# Designing a minibinder against baseplate assembly protein J

Target, baseplate assembly protein J: MADRLTVQSARIVTWRLNAKLYFYPGPESEPILAAAESSFRKWLAEQGLIGQDVALSAIAAALHVHGVQRVEIIEPTQNMAISDIQAARCESFTISEGGRNE

Starting binder: SIIQGMEDDDGTLMRAVIRKEGNLIVFNWTITNPKKGFKLLLEFVYDLKDPGAGIQLVKQRAYNISKKDLKKLKKKASKINKKNLKDVIKILQ

Backbone model:
């Protein structure tokens, strides 16, 4: 039960992640992909406060776990500025292994 | 492999692992709701050598889920598979 304060509703701004991960040469990449997913989900749990921007560098850092050579973020294409009446919510994500000639 | 994840407004968590097994594209969904306490596992396959057959649900395991929620979530997973099929094939082939 809320006590006595002015409650502001925040507008939800949704976003999606589409990212490719490129791995160093080595054994199976599937555990690394799952680890990157786990790290990204942990970052999401701490993300989405009112007024909290969605920065490409933060997303890349969350995905750049051990074994990842580089992260290519296909979507979003720019940082998302989030106003003090907004909050960001990641509605879905796709994380895939980078292709050989990509 | 591809990992897709999403969360509905009611706290339902949907996770798909998608991989190629020979000529098959396999979609393995894990769908849970911690508040309602249900779990739904779905496996769909798409045969690259028989595209006319479409994406087929081949396995289902459901735990503590209402018939209404089961029907809704199967339909949603199926729609997401269809929406993403072209991109999935491009990535995995």
């Amino acid at each position: 039960m809320a006590d006595r304060l002015t409650v502001q509703s925040a507008r939800i701004v949704t976003w999606r992640l589409n990212a490719k991960l490129y791995f160093y040469p080595g054994p199976e990449s599937e555990p690394i992909l799952a680890a990157a997913e786990s790290s990204f989900r942990k970052w999401l749990a701490e993300q989405g406060l009112i007024g909290q921007d969605v920065a490409l560098s933060a997303i890349a850092a969350a995905l750049h776990v051990h074994g990842v050579q580089r992260v290519e973020i296909i979507e979003p294409t720019q940082n998302m500025a989030i106003s003090d009446i907004q909050a960001a919510r990641c509605e879905s994500f796709t994380i895939s292994e980078g292709g050989r000639n990509e | 492999s591809i990992i897709q994840g999403m969360e509905d407004d009611d706290g339902t968590l949907m996770r798909a692992v998608i991989r190629k097994e020979g000529n098959l594209i396999v979609f393995n969904w894990t769908i849970t709701n911690p508040k309602k306490g249900f779990k739904l596992l779905l496996e769909f396959v798409y045969d690259l050598k028989d595209p006319g057959a479409g994406i087929q649900l081949v396995k289902q395991r459901a735990y503590n889920i209402s018939k209404k929620d089961l029907k809704k979530l199967k339909k949603k997973a199926s729609k997401i598979n269809k929406k993403n099929l072209k991109d999935v094939i491009k990535i995995l082939q």

All structures and binding effects described here are computed predictions that only experiments could confirm.

## L13->E

Does L13->E make a stronger binder, a weaker one, or no difference? No real difference is predicted, so the starting design remains the reference, the best design so far on which each mutant is built.

L13, on the binder's second strand, has no consistent contact with the target, and glutamate there only grazes target R41. A salt bridge also appears between binder R19 and target E30, without improving the overall result.

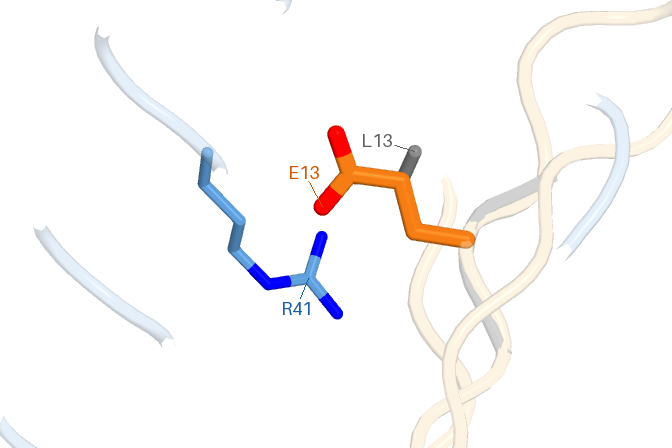
Binder change L13->E, with the old side chain in gray, the new one in orange and target R41 in blue. The close-ups each come from a single predicted structure, whose polar contacts are dashed; the discussion ignores those that don't recur across predictions.

## Q4->S

Which binds the target more tightly, the Q4->S mutant or the reference? The reference is predicted to, by a wide margin.

Q4, on the binder's first strand, lies against target T94 and hydrogen-bonds to it. With serine, the binder has no reliably modelled position on the target. Serine is also polar, but it may be too short to replace glutamine here.

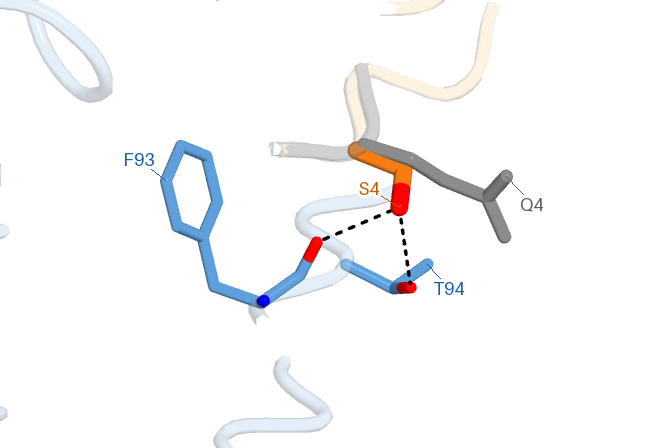
Binder change Q4->S beside target F93 and T94.

## R15->W

What does R15->W do to complex formation? Complex formation is predicted to be strongly disfavored, and R15 stays.

From the binder's second strand, R15 rests against target E37 and forms a salt bridge with it, although it also lies near the positive target R41. Tryptophan is bulky and uncharged, and the mutant yields no trustworthy bound structure. The salt bridge may be worth more than relief from the nearby like charge.

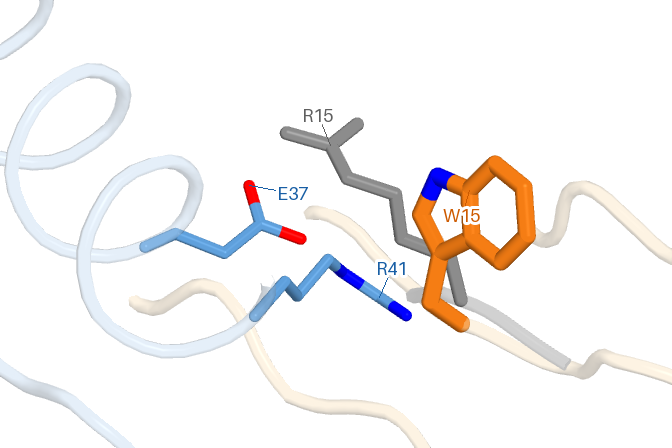
Binder change R15->W, overlaid on the reference pose, with target E37 and R41.

## S1->R

Will S1->R let the binder engage the target more strongly? No, it is predicted to engage less strongly, so the change is dropped.

S1, at the binder's N-terminus, hydrogen-bonds to target E30. Arginine makes a salt bridge with E30, lies along target E30 and L33, and forms a backbone hydrogen bond with target E97. These richer contacts do not explain the loss, which is a reason to judge a design by more than its visible contacts.

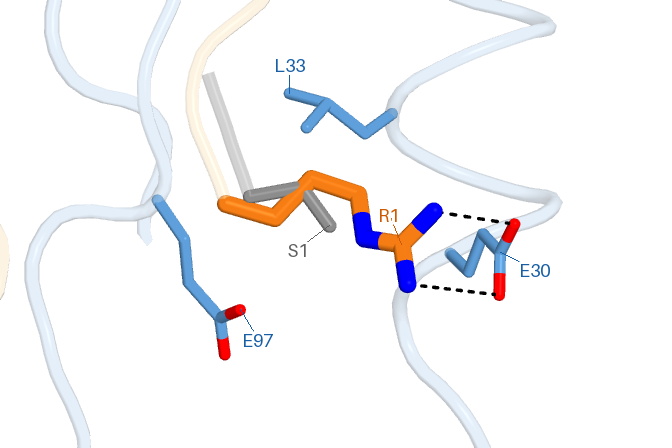
Binder change S1->R with target E30, L33 and E97.

## R15->Y

Is R15->Y a favorable change for binding? No, it is predicted to be very unfavorable.

Tyrosine can form hydrogen bonds, but it cannot reproduce the salt bridge from binder R15 to target E37, and the mutant cannot be placed on the target with confidence. Tryptophan behaves the same way, suggesting that this position needs arginine's charge, its flexible shape, or both.

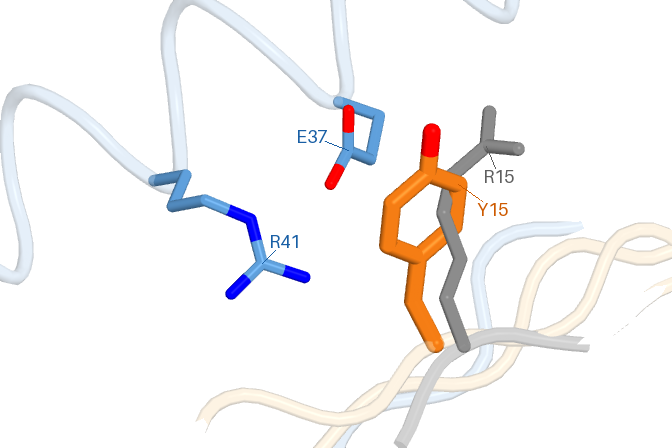
Binder change R15->Y with target E37 and R41.

## E7->F

Where does E7->F belong: stronger binder, weaker binder, or no change? It is predicted to be a much stronger binder and becomes the reference.

E7, on the binder's first strand, only brushes target E91, another acidic residue. Phenylalanine nestles against target L44, E91 and F93, and its backbone hydrogen-bonds to that of E91. The ring probably helps by covering the nonpolar surface of L44 and F93 while the strand pairing lengthens. Elsewhere, binder I3 gains contact with target A34, and binder K83 is no longer close to the like-charged target R16.

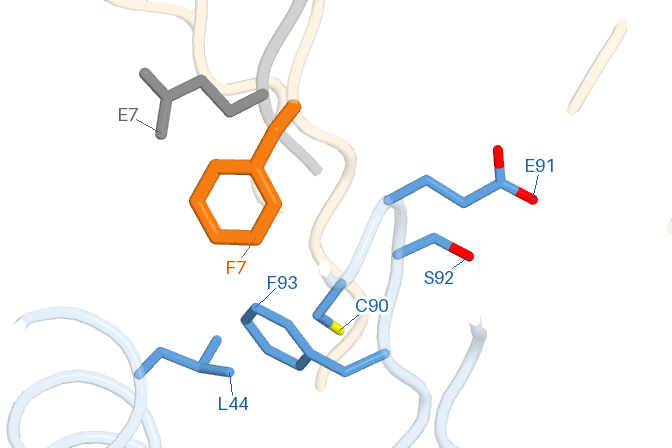
Binder change E7->F among target L44, C90, E91, S92 and F93.

## M6->F

Between the M6->F mutant and the reference, which binds more tightly? The mutant is predicted to, so the reference now carries M6->F/E7->F.

On the binder's first strand, methionine and phenylalanine each sit against target S92. Since the partner is the same, the contacts do not explain the gain. The more rigid ring may fit that surface better or steady the strand.

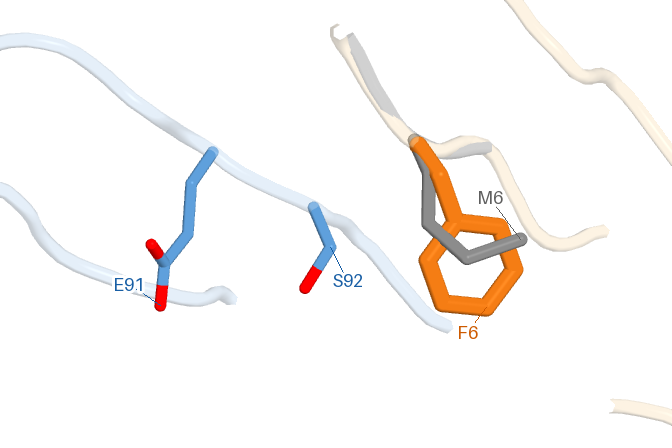
Binder change M6->F beside target E91 and S92.

## F7->T

How does F7->T affect complex formation? The prediction is that it strongly disfavors the complex, and F7 is retained.

Threonine hydrogen-bonds to the backbone of target C90, but gives up the ring's contacts with target L44, E91 and F93, as well as the backbone pairing with E91. A small polar side chain seems a poor substitute for a broad hydrophobic one on this patch.

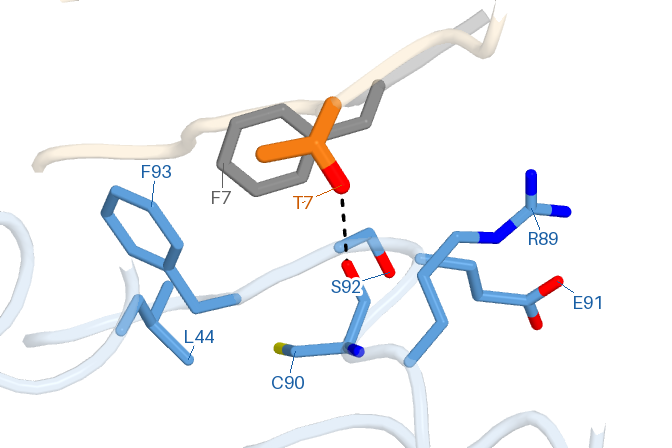
Binder change F7->T with nearby target residues, including L44, C90, E91 and F93.

## S1->H

Will the binder hold the target more strongly with S1->H? No, its predicted hold is weaker, and serine stays.

In the current reference, binder S1 hydrogen-bonds to target E30 and pairs with the backbone of target E97. Histidine preserves these bonds and also leans on E30, so no lost contact accounts for the result. Together with the arginine mutant, this suggests that a larger side chain at the terminus costs more than it returns.

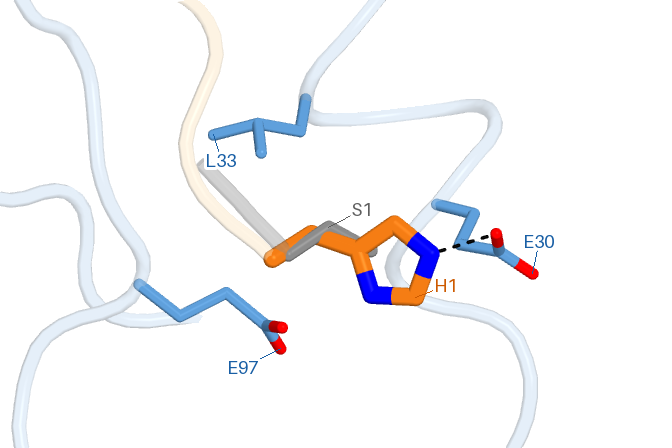
Binder change S1->H with target E30, L33 and E97.

## A53->K

Could A53->K be favorable for binding? It is predicted to be neutral, neither helpful nor harmful, and is not carried forward.

Position 53 lies in a binder loop, where neither alanine nor lysine makes lasting contact with the target. The added charge apparently has no partner across the interface.

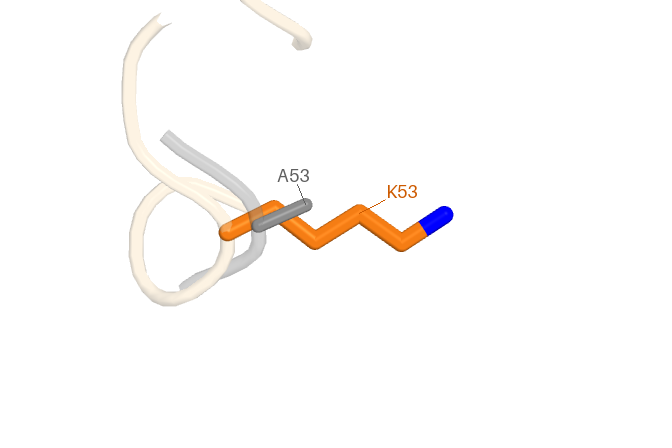
Binder change A53->K, with no target residue close enough to show.

## N23->D

Does N23->D strengthen binding, weaken it, or leave it alone? Predicted binding is about the same, and the reference stands.

This binder loop position also makes no persistent target contact, whether it holds an amide or an acid. As at position 53, altering charge outside the interface seems to matter little.

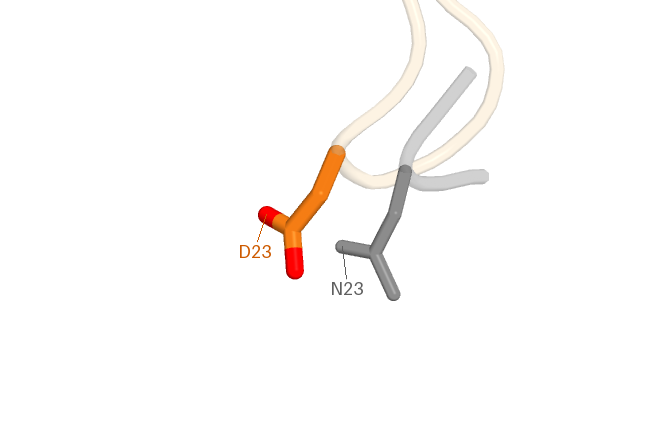
Binder change N23->D, with no target residue near enough to draw.

## Q4->I

Which is the tighter binder, the Q4->I mutant or the reference? The reference is, according to the prediction.

Isoleucine still touches target T94, but its hydrocarbon side chain cannot make the hydrogen bond that binder Q4 provides. Although isoleucine generally suits strands, losing that polar match may be part of the cost here.

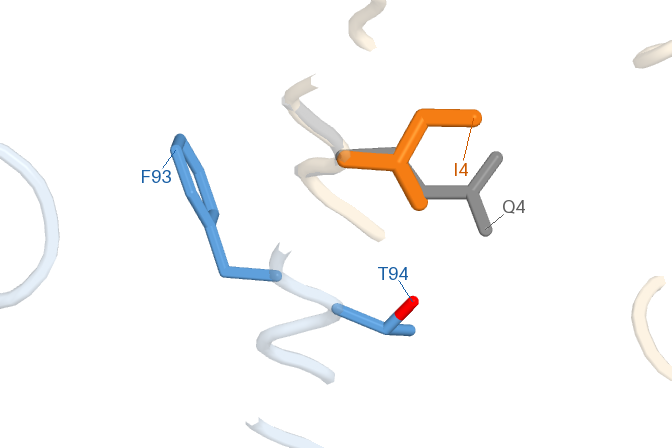
Binder change Q4->I beside target F93 and T94.

## I2->N

What happens to complex formation with I2->N? It is predicted to be heavily disfavored, so I2 remains.

Binder I2 rests on target S96 near the start of the first strand. With asparagine, no dependable bound arrangement emerges. Asparagine is more polar and less inclined to form strands, so it may undermine both the side-chain contact and the shape needed for pairing.

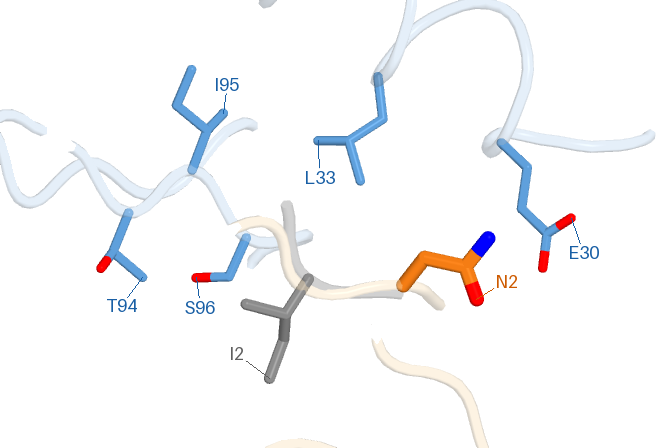
Binder change I2->N, overlaid on the reference pose, with target E30, L33, T94, I95 and S96.

## F7->V

Will F7->V make the binder engage more strongly? No, predicted engagement is much weaker, and the change is discarded.

Valine keeps the backbone hydrogen bond to target E91 but loses the side-chain contacts with target L44, E91 and F93. Binder R15 is no longer near the like charge of target R41, yet this does not rescue the mutant. Hydrophobicity alone appears insufficient at position 7: the side chain probably needs the ring's reach and area too.

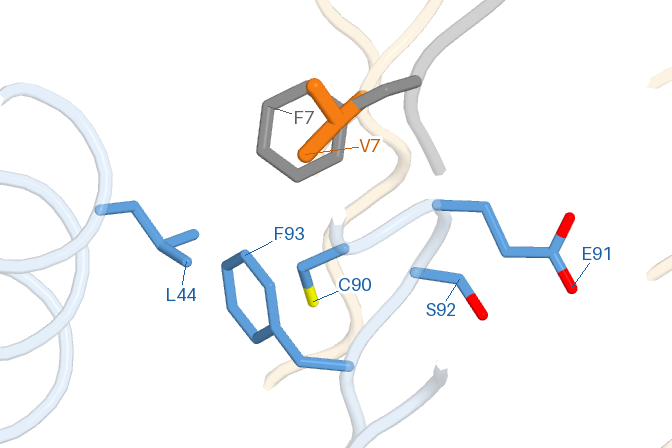
Binder change F7->V among target L44, C90, E91, S92 and F93.

## Q4->H

Would Q4->H be a favorable change for binding? No, it is computed to be unfavorable, and Q4 is kept.

Like glutamine, histidine lies against target T94 and hydrogen-bonds to it, so the contacts leave the difference unexplained. With serine and isoleucine also falling short, glutamine's particular combination of length, flexibility and polarity may be what counts.

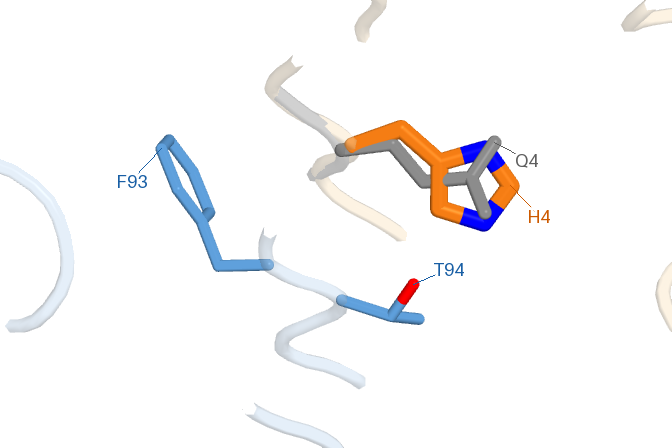
Binder change Q4->H beside target F93 and T94.

## G5->D

Is the G5->D mutant a stronger binder, a weaker binder, or unchanged? It is predicted to be far weaker and is set aside.

G5, midway along the binder's first strand, pairs through its backbone with target F93. With aspartate, the complex can no longer be modelled convincingly. There may be little room for a side chain here, and a negative charge near target E37 could add to the penalty.

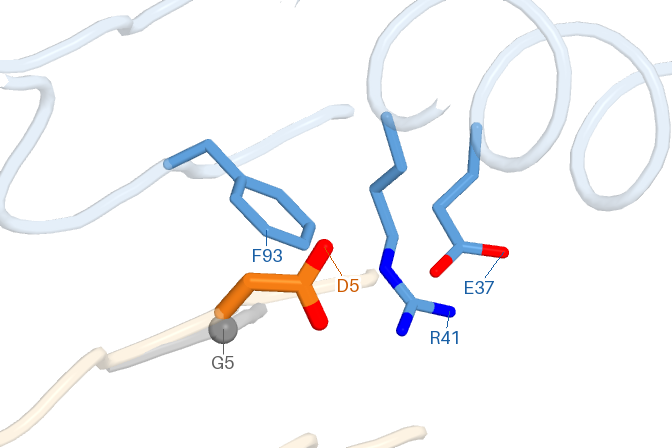
Binder change G5->D, overlaid on the reference pose, with target E37, R41 and F93.

## I3->F

Does the I3->F mutant or the reference bind more tightly? The reference has the tighter predicted binding.

Binder I3 pairs with the backbone of target I95, while its side chain meets L33, A34 and E37 on the target helix. Phenylalanine retains these contacts and reaches target E30, but binder S1 loses its backbone bond to target E97. The larger ring may nudge the end of the strand out of place.

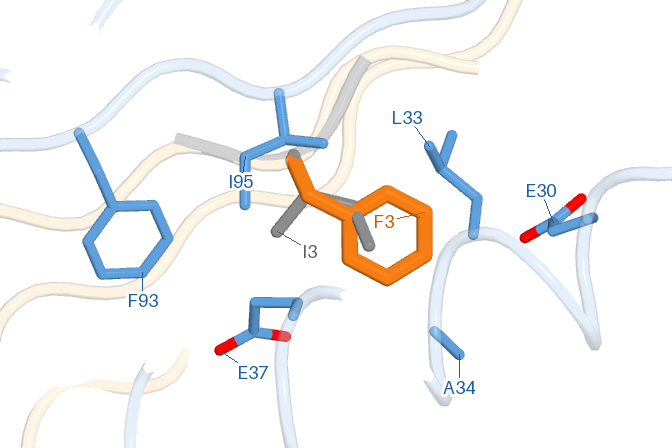
Binder change I3->F with target E30, L33, A34, E37, F93 and I95.

## G5->T

What effect does G5->T have on complex formation? The complex is predicted to be strongly disfavored, and glycine stays.

Threonine maintains the backbone bond to target F93 and adds side-chain contact with it, but binder I3 loses touch with target A34. Since both aspartate and uncharged threonine fare badly, crowding is a plausible shared cause. Glycine may let the strand settle closer to the target.

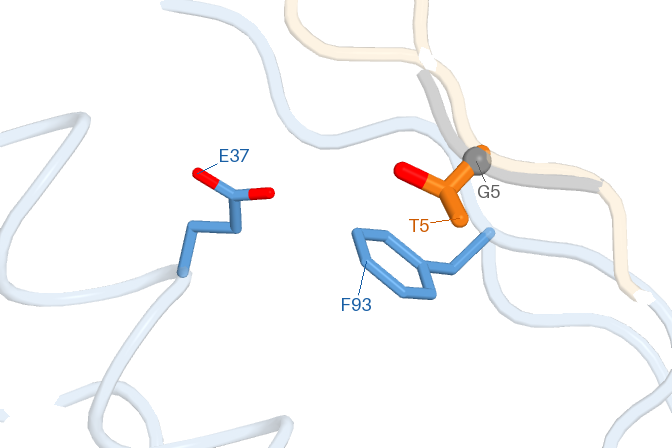
Binder change G5->T with target E37 and F93.

## M6->F/E7->F and what the target wants

The best design carries M6->F/E7->F. It is predicted to bind far better than the starting binder, and its interface is modelled with confidence.

Final binder: SIIQGFFDDDGTLMRAVIRKEGNLIVFNWTITNPKKGFKLLLEFVYDLKDPGAGIQLVKQRAYNISKKDLKKLKKKASKINKKNLKDVIKILQ

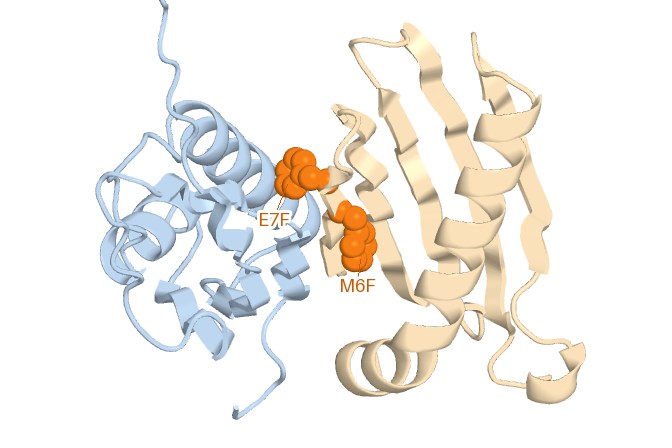
The whole final complex, with the target in pale blue, the binder in pale orange and the M6->F/E7->F side chains as orange spheres.

The predictions favor a binder whose first strand runs alongside a target strand, with the backbones of binder positions 1, 3, 5 and 7 bonded to target E97, I95, F93 and E91, respectively. The largest gain comes from phenylalanine at position 7, against target L44 and F93, where glutamate, threonine and valine all do much worse. Phenylalanine also improves on methionine at position 6, over target S92.

Along the rest of this binder segment, the predictions favor small, polar serine at position 1 near target E30, isoleucine at 2 against target S96, isoleucine at 3 against the target helix, glutamine at 4 opposite target T94, and glycine at 5. On the second strand, they favor keeping R15 paired with target E37. Binder R19 also bridges to target E30 in the final design, though no mutant tests its importance.

The changes to avoid are added bulk at binder positions 1, 3 and 5, shorter polar residues at 2 and 4, small side chains at 7, and aromatics in place of R15. New charges at 13, 23 and 53, which have little or no target contact, bring no predicted benefit.